Swaps in a nanobody against an Algibacter protein

The target is a Por secretion system C-terminal sorting domain-containing protein from Algibacter, possibly just one domain of it.

Target sequence: MKGKLLVIFLTFTFFSYAQNPNLVTNGGFEDYPNPNSTPNRWSSSSDFGTFNQNTTDFVEGTSSVEFTAGFSDLMLFTLADIPLEAGKTYTVSYSYKYLGTEFDANDNIEFSFYSSTNPFLHGINIQDNNWNTVTTQYTPTETKTDFEATIRVIPAEFSSEYKVLIDDVQVYEGLPLSTQAINLENAISVYTSQNKQLNIKKSADLVITNVSAYSILGQQQKLTPNTKDLSSYNLNTFSTGVYILKITTNKGGITKKLLVK

Starting nanobody, numbered sequentially along the chain: QVQLQESGGGLVQAGGSLRLSCAASGTTSTPWLMGWYRQAPGKEREFVATIFYYGLTSYADSVKGRFTISRDNAKNTVYLQMNSLKPEDTAVYYCAVQLTKWTDEKYWGQGTQVTVSS

The predicted pose of the binder on its target:
Amino acid sequence: MKGKLLVIFLTFTFFSYAQNPNLVTNGGFEDYPNPNSTPNRWSSSSDFGTFNQNTTDFVEGTSSVEFTAGFSDLMLFTLADIPLEAGKTYTVSYSYKYLGTEFDANDNIEFSFYSSTNPFLHGINIQDNNWNTVTTQYTPTETKTDFEATIRVIPAEFSSEYKVLIDDVQVYEGLPLSTQAINLENAISVYTSQNKQLNIKKSADLVITNVSAYSILGQQQKLTPNTKDLSSYNLNTFSTGVYILKITTNKGGITKKLLVK
Amino acid sequence: QVQLQESGGGLVQAGGSLRLSCAASGTTSTPWLMGWYRQAPGKEREFVATIFYYGLTSYADSVKGRFTISRDNAKNTVYLQMNSLKPEDTAVYYCAVQLTKWTDEKYWGQGTQVTVSS
Repeated sequence: MKGKLLVIFLTFTFFSYAQNPNLVTNGGFEDYPNPNSTPNRWSSSSDFGTFNQNTTDFVEGTSSVEFTAGFSDLMLFTLADIPLEAGKTYTVSYSYKYLGTEFDANDNIEFSFYSSTNPFLHGINIQDNNWNTVTTQYTPTETKTDFEATIRVIPAEFSSEYKVLIDDVQVYEGLPLSTQAINLENAISVYTSQNKQLNIKKSADLVITNVSAYSILGQQQKLTPNTKDLSSYNLNTFSTGVYILKITTNKGGITKKLLVK
Repeated sequence: QVQLQESGGGLVQAGGSLRLSCAASGTTSTPWLMGWYRQAPGKEREFVATIFYYGLTSYADSVKGRFTISRDNAKNTVYLQMNSLKPEDTAVYYCAVQLTKWTDEKYWGQGTQVTVSS
């Protein structure tokens, strides 16, 4: 009697904070009128090189845009206006790949927001021929509805062989999800008192909406709150050991390790 | 209809300077993009410089550091300051505008001759 194999099914509910919508239409470069053109919802001039759909080398979806040098800088810019609000932080992200083998310290990529002025410029140097992802933030000082995003590739020397792929262009309100998780991690502390009481210390602007406890084997433990704001719990029924707390707030969720003595 | 009038061309010695102007008329809007192009005898027309209505500029590699493009949006006028001129800069210089970013249609001027003697 009692040859039961205990199959423990660890259920980790990932607490995620959904990224706000991408404000860049066709930022993934999936939509073209034909392969030898600028992507739909983007514009350029014949003076700013040529642009082709690349369906064999990309980081997102099924294609990237291939910039090929002409006699000037390579520029691609959004057709649809981008509304940005003063005081809100926006994340800008894109991926690039230089297709050459010769490198110059003055080969650059710039991302810009323009309207009636140039309120934002971010640049990087091309240093290798791998896919690289650029991520930066912009907080406008004025609310405008007509921002244009521009990606500019600036070769140190022009050559018909100079090519760069661009893919996965995003502009969204807020920080990257990984940064949001770090900010919550720093804003929430858990500790136990000598009387087996769980306490959660948090910044004042966070509202706890749920707290759940799990053994390291994934078994949910009953938590009974001591307070209406869900910041204190009785642990008298908890055995000594390590537990996983899942804390859900109005600004997302995190997990914390809890040691009960 | 959009009309473009270039001026400021002429004969200059190598190392000299010229300033070209181009006024756009026949439109009530500020052109999104204004630029300069040139064509030497027996060669294809080539890009020289452009300027967006918000002031971003782009230059052909052959003129970077010597030429400066600017615009006056109140006058719908674009300028090209050409310094350290070389005989290779000899060409007919054309003004062009693109009225909006939603179309790649350009309107062209008649051209102005620039001749750089050695």

Every structure and outcome here is a computer model's prediction, and none is a laboratory measurement.

1. The binder's W32, in CDR1, rests against target F77, while its S58, in CDR2, grazes target F48, S72, D73, M75 and R152. Does W32->A + S58->N enhance predicted binding? No, it reduces it greatly, and the starting design remains the running best. The model cannot place the variant reliably. Losing a large aromatic ring beside F77 may be costly, but the swaps cannot be judged separately.

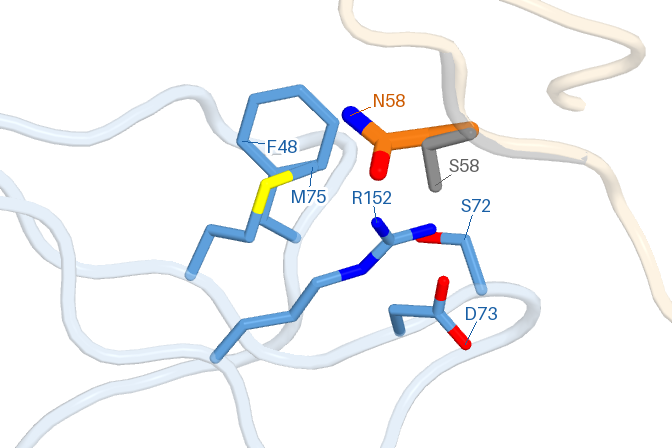
S58->N, overlaid on the earlier pose near target F48, M75 and R152, with the old side chain gray, the new one orange and target residues blue. The close-ups each come from a single predicted structure, whose polar contacts are dashed; the text follows the consensus of the predictions, so the two can differ.

2. The binder's Y54, in CDR2, lies against target Y114 and hydrogen-bonds to E148, while W32 meets target F77. W32->Y + Y54->R: keep or toss? Toss; predicted binding worsens sharply. No dependable arrangement emerges. Tyrosine may cover F77 less well than tryptophan, or arginine may fit poorly, but either explanation is a guess.

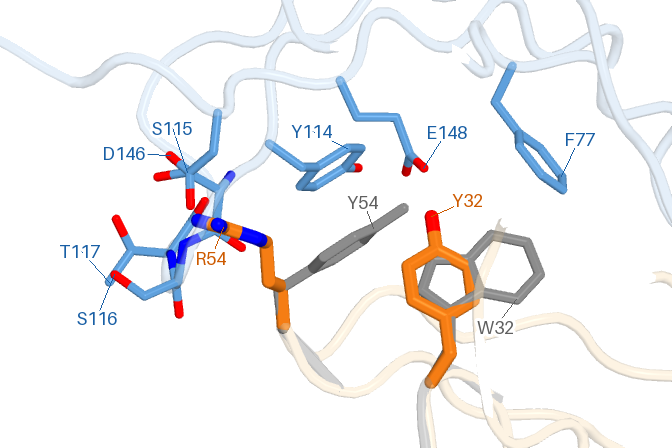
W32->Y + Y54->R, overlaid on the earlier pose near target F77, Y114 and E148.

3. The binder's Y53, in CDR2, hydrogen-bonds to the backbone of target S115. Its K101, in CDR3, forms salt bridges with target D81 and E148, leans on L79, and hydrogen-bonds to S43 and the backbone of T78 and L79. What does Y53->F + K101->Q do to the interaction? It is predicted to loosen it severely. The variant's position is uncertain. Glutamine is polar but uncharged, so losing the salt bridges is a plausible cause, though Y53's hydroxyl disappears too.

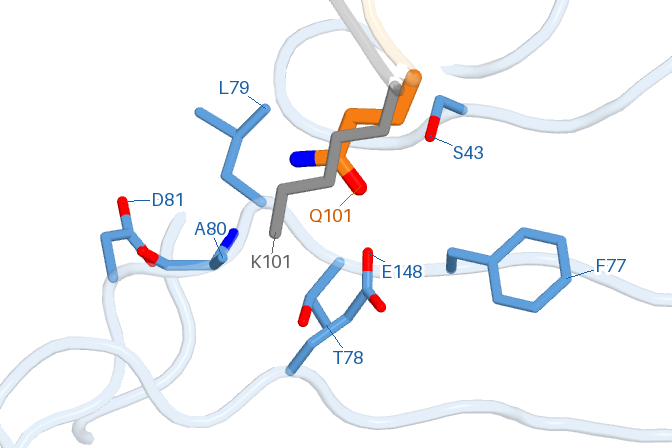
K101->Q with target T78, L79, D81 and E148.

4. Next to the binder's K101 and its salt bridges, W102 sits against target L79. Is the binder worse after K101->I + W102->I than the running best? Yes, it is predicted to bind far worse. No trustworthy complex results. Isoleucine could in principle suit a leucine neighbor, but it offers nothing to the acids and backbone oxygens around position 101, which may explain the loss.

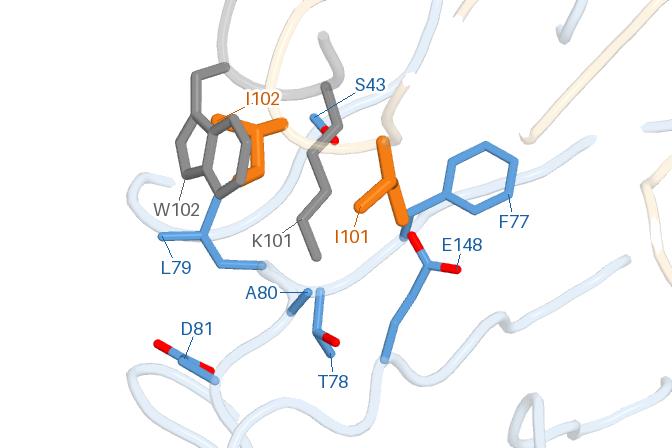
K101->I + W102->I with target L79, D81 and E148.

5. The binder's S58 sits lightly near target F48 and M75, and K101 reaches target D81 and E148. What would you expect from S58->N + K101->Y? Expect weaker binding, likely. The model again settles on no firm placement. Tyrosine can donate a hydrogen bond but lacks lysine's charge and flexibility, although asparagine at 58 may share the blame.

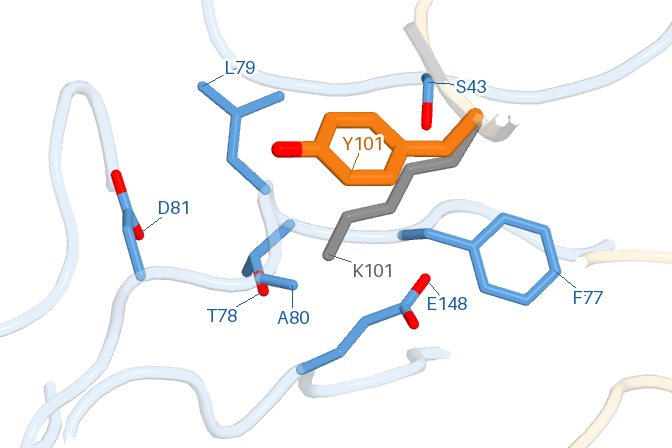
K101->Y with target L79, D81 and E148.

6. The binder's L56, in CDR2, presses against target Y114. Does L56->V enhance predicted binding? No, it reduces it greatly, and this swap acts alone. There are no reliable new contacts to inspect. Valine is shorter and branches closer to the backbone, so leucine's shape and reach probably matter beside Y114.

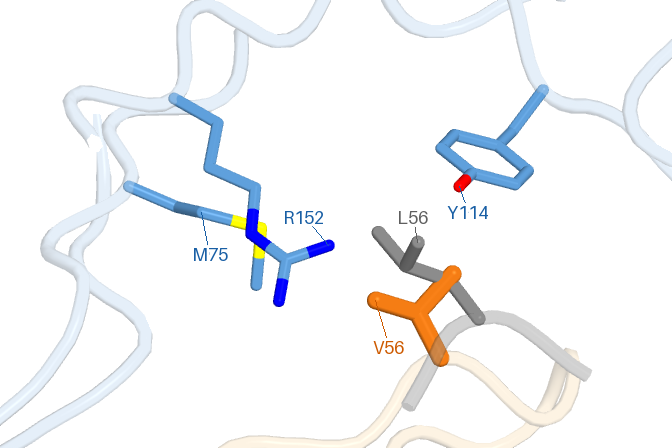
L56->V with target M75, Y114 and R152.

7. The binder's L33, in CDR1, makes a hydrophobic contact with target F48. L33->P: keep or toss? Toss; modelled binding worsens sharply. The variant cannot be positioned with confidence. Proline shortens the side chain, removes a backbone hydrogen-bond donor and restricts the chain, so it may disturb both this contact and neighboring W32.

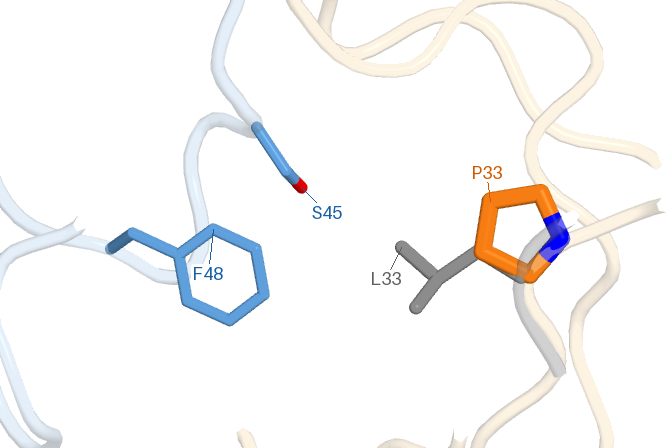
L33->P, overlaid on the earlier pose near target S45 and F48.

8. The binder's S58 skims a patch that includes target D73 and R152, and its Q98, in CDR3, just brushes target S45. What does S58->K + Q98->Y do to the interaction? It loosens it severely in the prediction. No convincing complex appears, and such faint original contacts do not explain the drop. The larger side chains may simply lack room.

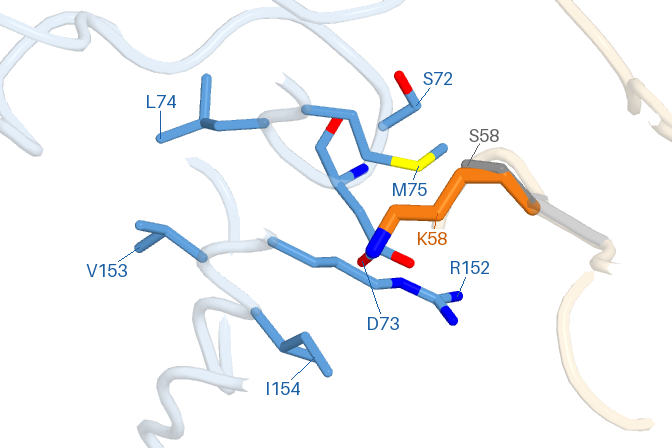
S58->K, overlaid on the earlier pose near target D73, M75 and R152.

9. The binder's Y54 and L56 both touch target Y114, and Y54 also hydrogen-bonds to target E148. Is the binder worse after Y54->F + L56->I than the running best? Yes, it is predicted to bind worse. Its placement is unresolved. Phenylalanine lacks the hydroxyl that met E148, and isoleucine branches early, like valine in step 6, so both swaps could contribute.

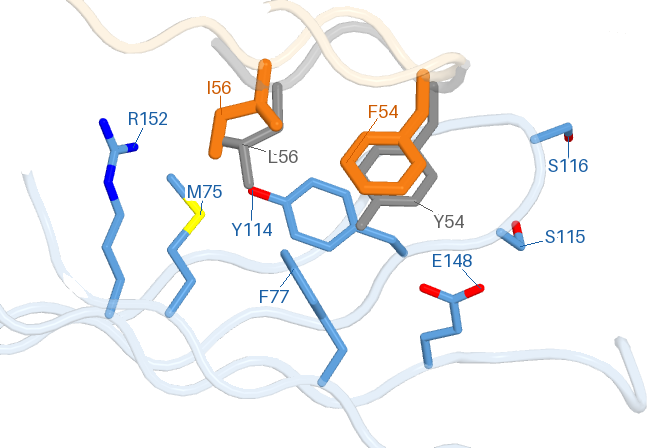
Y54->F + L56->I with target M75, Y114 and E148.

10. The binder's L33 meets target F48, and Y54 spans target Y114 and E148. What would you expect from L33->I + Y54->I? Expect weaker binding, likely, leaving the starting design as the running best. The new contacts cannot be read with confidence. A purely hydrophobic residue at 54 may suit its acidic surroundings poorly, though the altered shape at 33 could also matter.

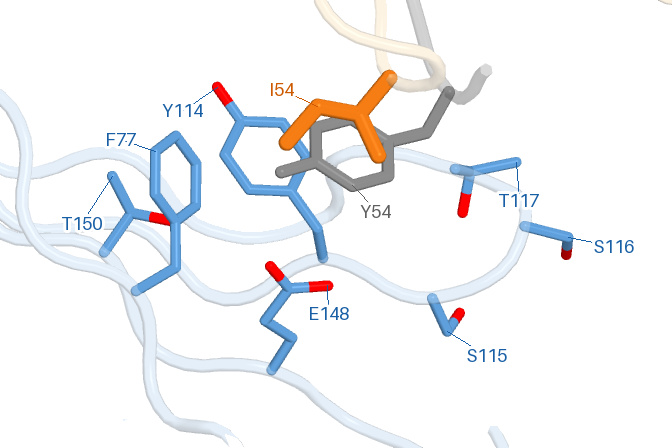
Y54->I with target F77, Y114 and E148.

11. The binder's Y54 contacts target Y114 and E148, while W102 lies against target L79. Does Y54->K + W102->D enhance predicted binding? Yes, it enhances it, and both swaps enter the new running best. K54 forms a salt bridge with target D81, hydrogen-bonds to the backbone of D146 and runs along Y114 and S115. D102 only grazes target S43 and L79. Elsewhere, binder F47 and T50 gain contact with target F48, and binder L56 with target T150. Lysine seems well matched here, with a carbon chain for the aromatic ring and a charged tip for the acid, but neither swap is tested alone. Arginine in step 2 came with a change at W32, so that result does not rule out positive charge.

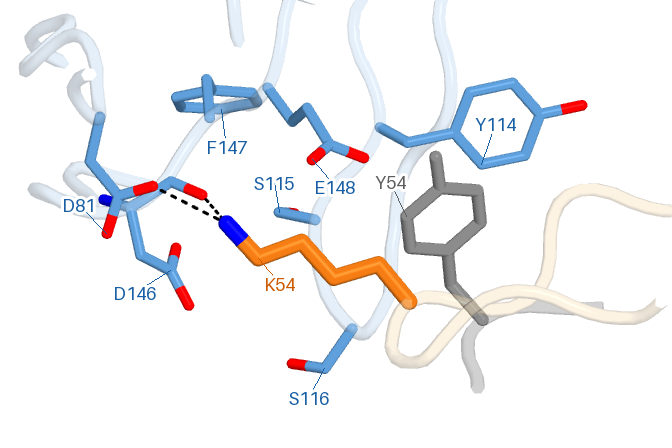
Y54->K with target D81, Y114, S115 and D146.

12. The binder's F52, in CDR2, nestles against target F48, M75 and F77, and K54 engages target D81, Y114, S115 and D146. F52->L + K54->I: keep or toss? Toss; predicted binding worsens. L52 retains only F77, and I54 only Y114. Binder K101 gains packing against target E148, but binder W32 loses a hydrogen bond it makes to E148 in the running best, and binder F47 and T50 leave target F48. Reduced hydrophobic coverage and the missing salt bridge probably both count.

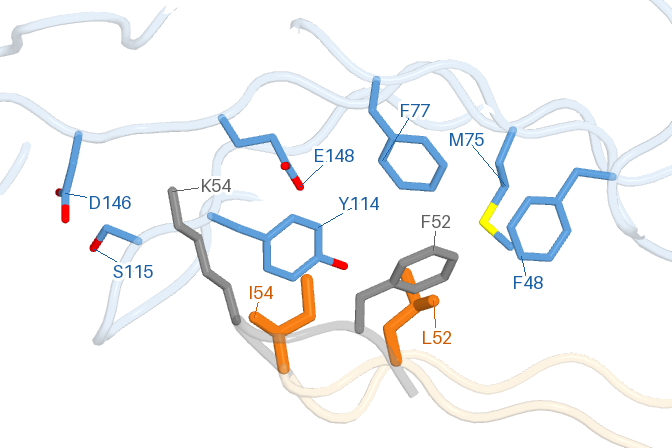
F52->L + K54->I with target F48, M75, F77 and Y114.

13. In the running best, the binder's K101 forms a salt bridge with target E148, touches S43 and L79, and hydrogen-bonds to S43 and the backbone of T78 and L79. What does K101->L do to the interaction? It is predicted to loosen it. L101 merely brushes L79. The backbone of binder G55 gains a hydrogen bond to target Y114, but binder K54 stops lying against Y114 and S115, and W32 loses its bond to E148. This lone swap suggests that lysine's charged tip anchors the region, in line with steps 3 to 5.

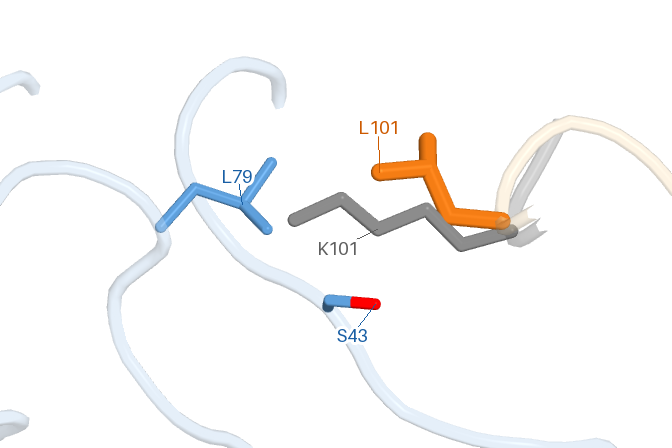
K101->L near target S43 and L79, with the old binder overlaid on the new pose.

14. In CDR3, the binder's D102 has only slight contact with target L79 and S43, while D104 sits against target S45 and S46 and hydrogen-bonds to the side chain and backbone of S46. Is the binder worse after D102->N + D104->R than the running best? Yes, it is predicted to bind worse. N102 keeps the same faint contacts, R104 only skims target T38, and binder L56 loses target T150. The lost S46 bonds are the likelier cause, since long, positive arginine cannot replace a compact hydrogen-bond acceptor, though the swaps are not separated.

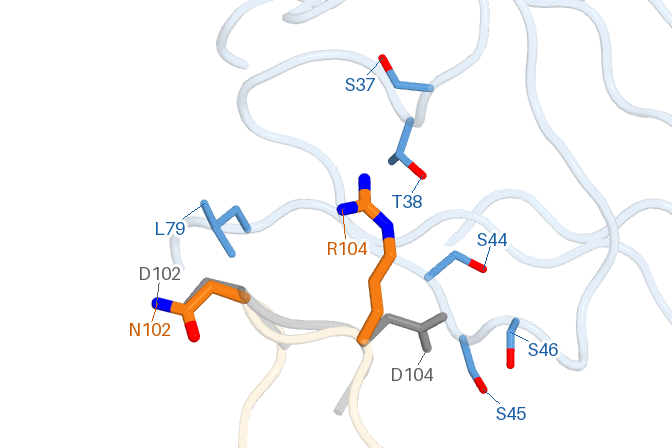
D102->N + D104->R with target T38, S45, S46 and L79.

15. The binder's Y53, which initially bonded to target S115, has no consistent target contact in the running best. What would you expect from Y53->S? Expect stronger binding, probably, and the swap is carried into the new running best. S53 makes no lasting contact either, and the only gain is packing between binder K101 and target E148. The contacts do not really explain the improvement; removing an unused ring may help CDR2 settle.

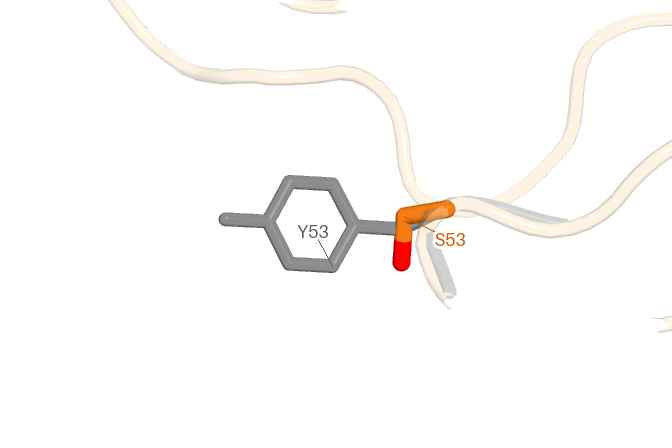
Y53->S, with no target residue close enough to be drawn.

16. The binder's K54 forms a salt bridge with target D81, lies along Y114, S115 and D146, and bonds to the D146 backbone, while D102 grazes target L79. Does K54->S + D102->Y enhance predicted binding? No, it reduces it greatly, and the running best stands. Y102 rests on L79 and hydrogen-bonds to its backbone, and binder L56 gains target F77, but S54 keeps only Y114. Binder W32 loses target S44 and E148, and binder F52 loses target F48. Serine's lack of reach and charge probably outweighs the new contacts, although tyrosine may itself shift the fit.

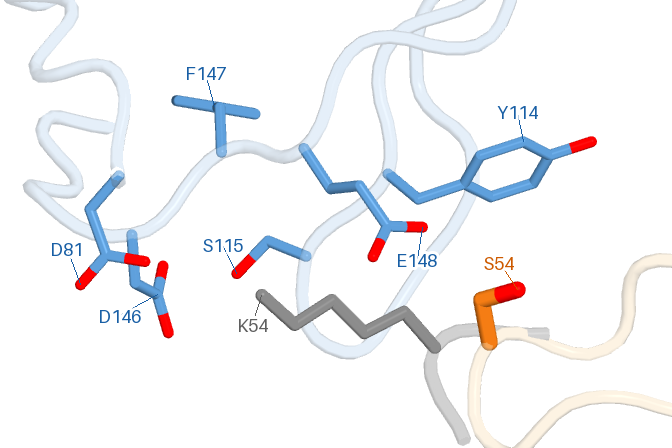
K54->S with target D81, Y114 and D146.

The overall best comes from step 15 and carries Y53->S + Y54->K + W102->D. It is predicted to bind far better than the starting design, with moderate confidence in its interface.

Final sequence: QVQLQESGGGLVQAGGSLRLSCAASGTTSTPWLMGWYRQAPGKEREFVATIFSKGLTSYADSVKGRFTISRDNAKNTVYLQMNSLKPEDTAVYYCAVQLTKDTDEKYWGQGTQVTVSS

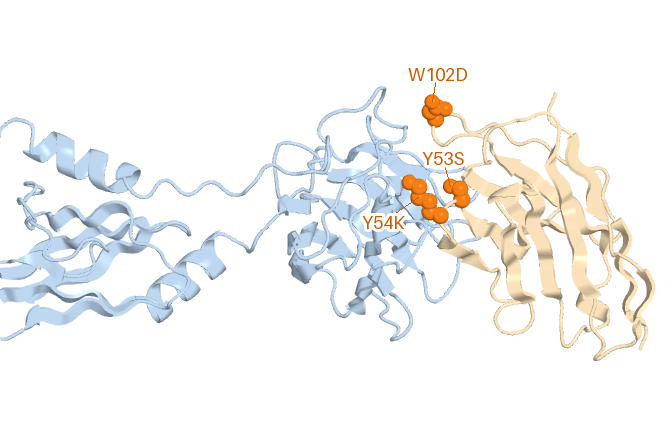
The whole final complex, with the target pale blue, the binder pale orange and side chains that differ from the start as orange spheres.

The predictions favor long, positively charged side chains facing this target's acids: binder K54 toward target D81 and the D146 backbone, and binder K101 toward target E148 and the backbone of T78 and L79. They also favor broad coverage of the target's hydrophobic strand face and nearby F48. Binder W32 covers F77, F52 spans F48, M75 and F77, and L56 reaches M75, Y114 and T150, with binder F47, T50 and S58 closing around F48.

The target's S45, S46 and D47 loop appears to want polar partners. Binder D104 bonds to S46, K106 to S45 and D47, and framework Y37 to D47, although K106 and Y37 are never varied. Serine is preferred to tyrosine at binder position 53, and position 102 seems not to need a large ring.

The clearest swaps to avoid, each predicted to weaken binding on its own, are proline at binder position 33, valine at 56 and leucine at 101. Evidence from paired swaps also argues, less firmly, against smaller residues at 32 or 52, replacing the lysine at 54 with an uncharged residue, larger residues at 58 and arginine at 104.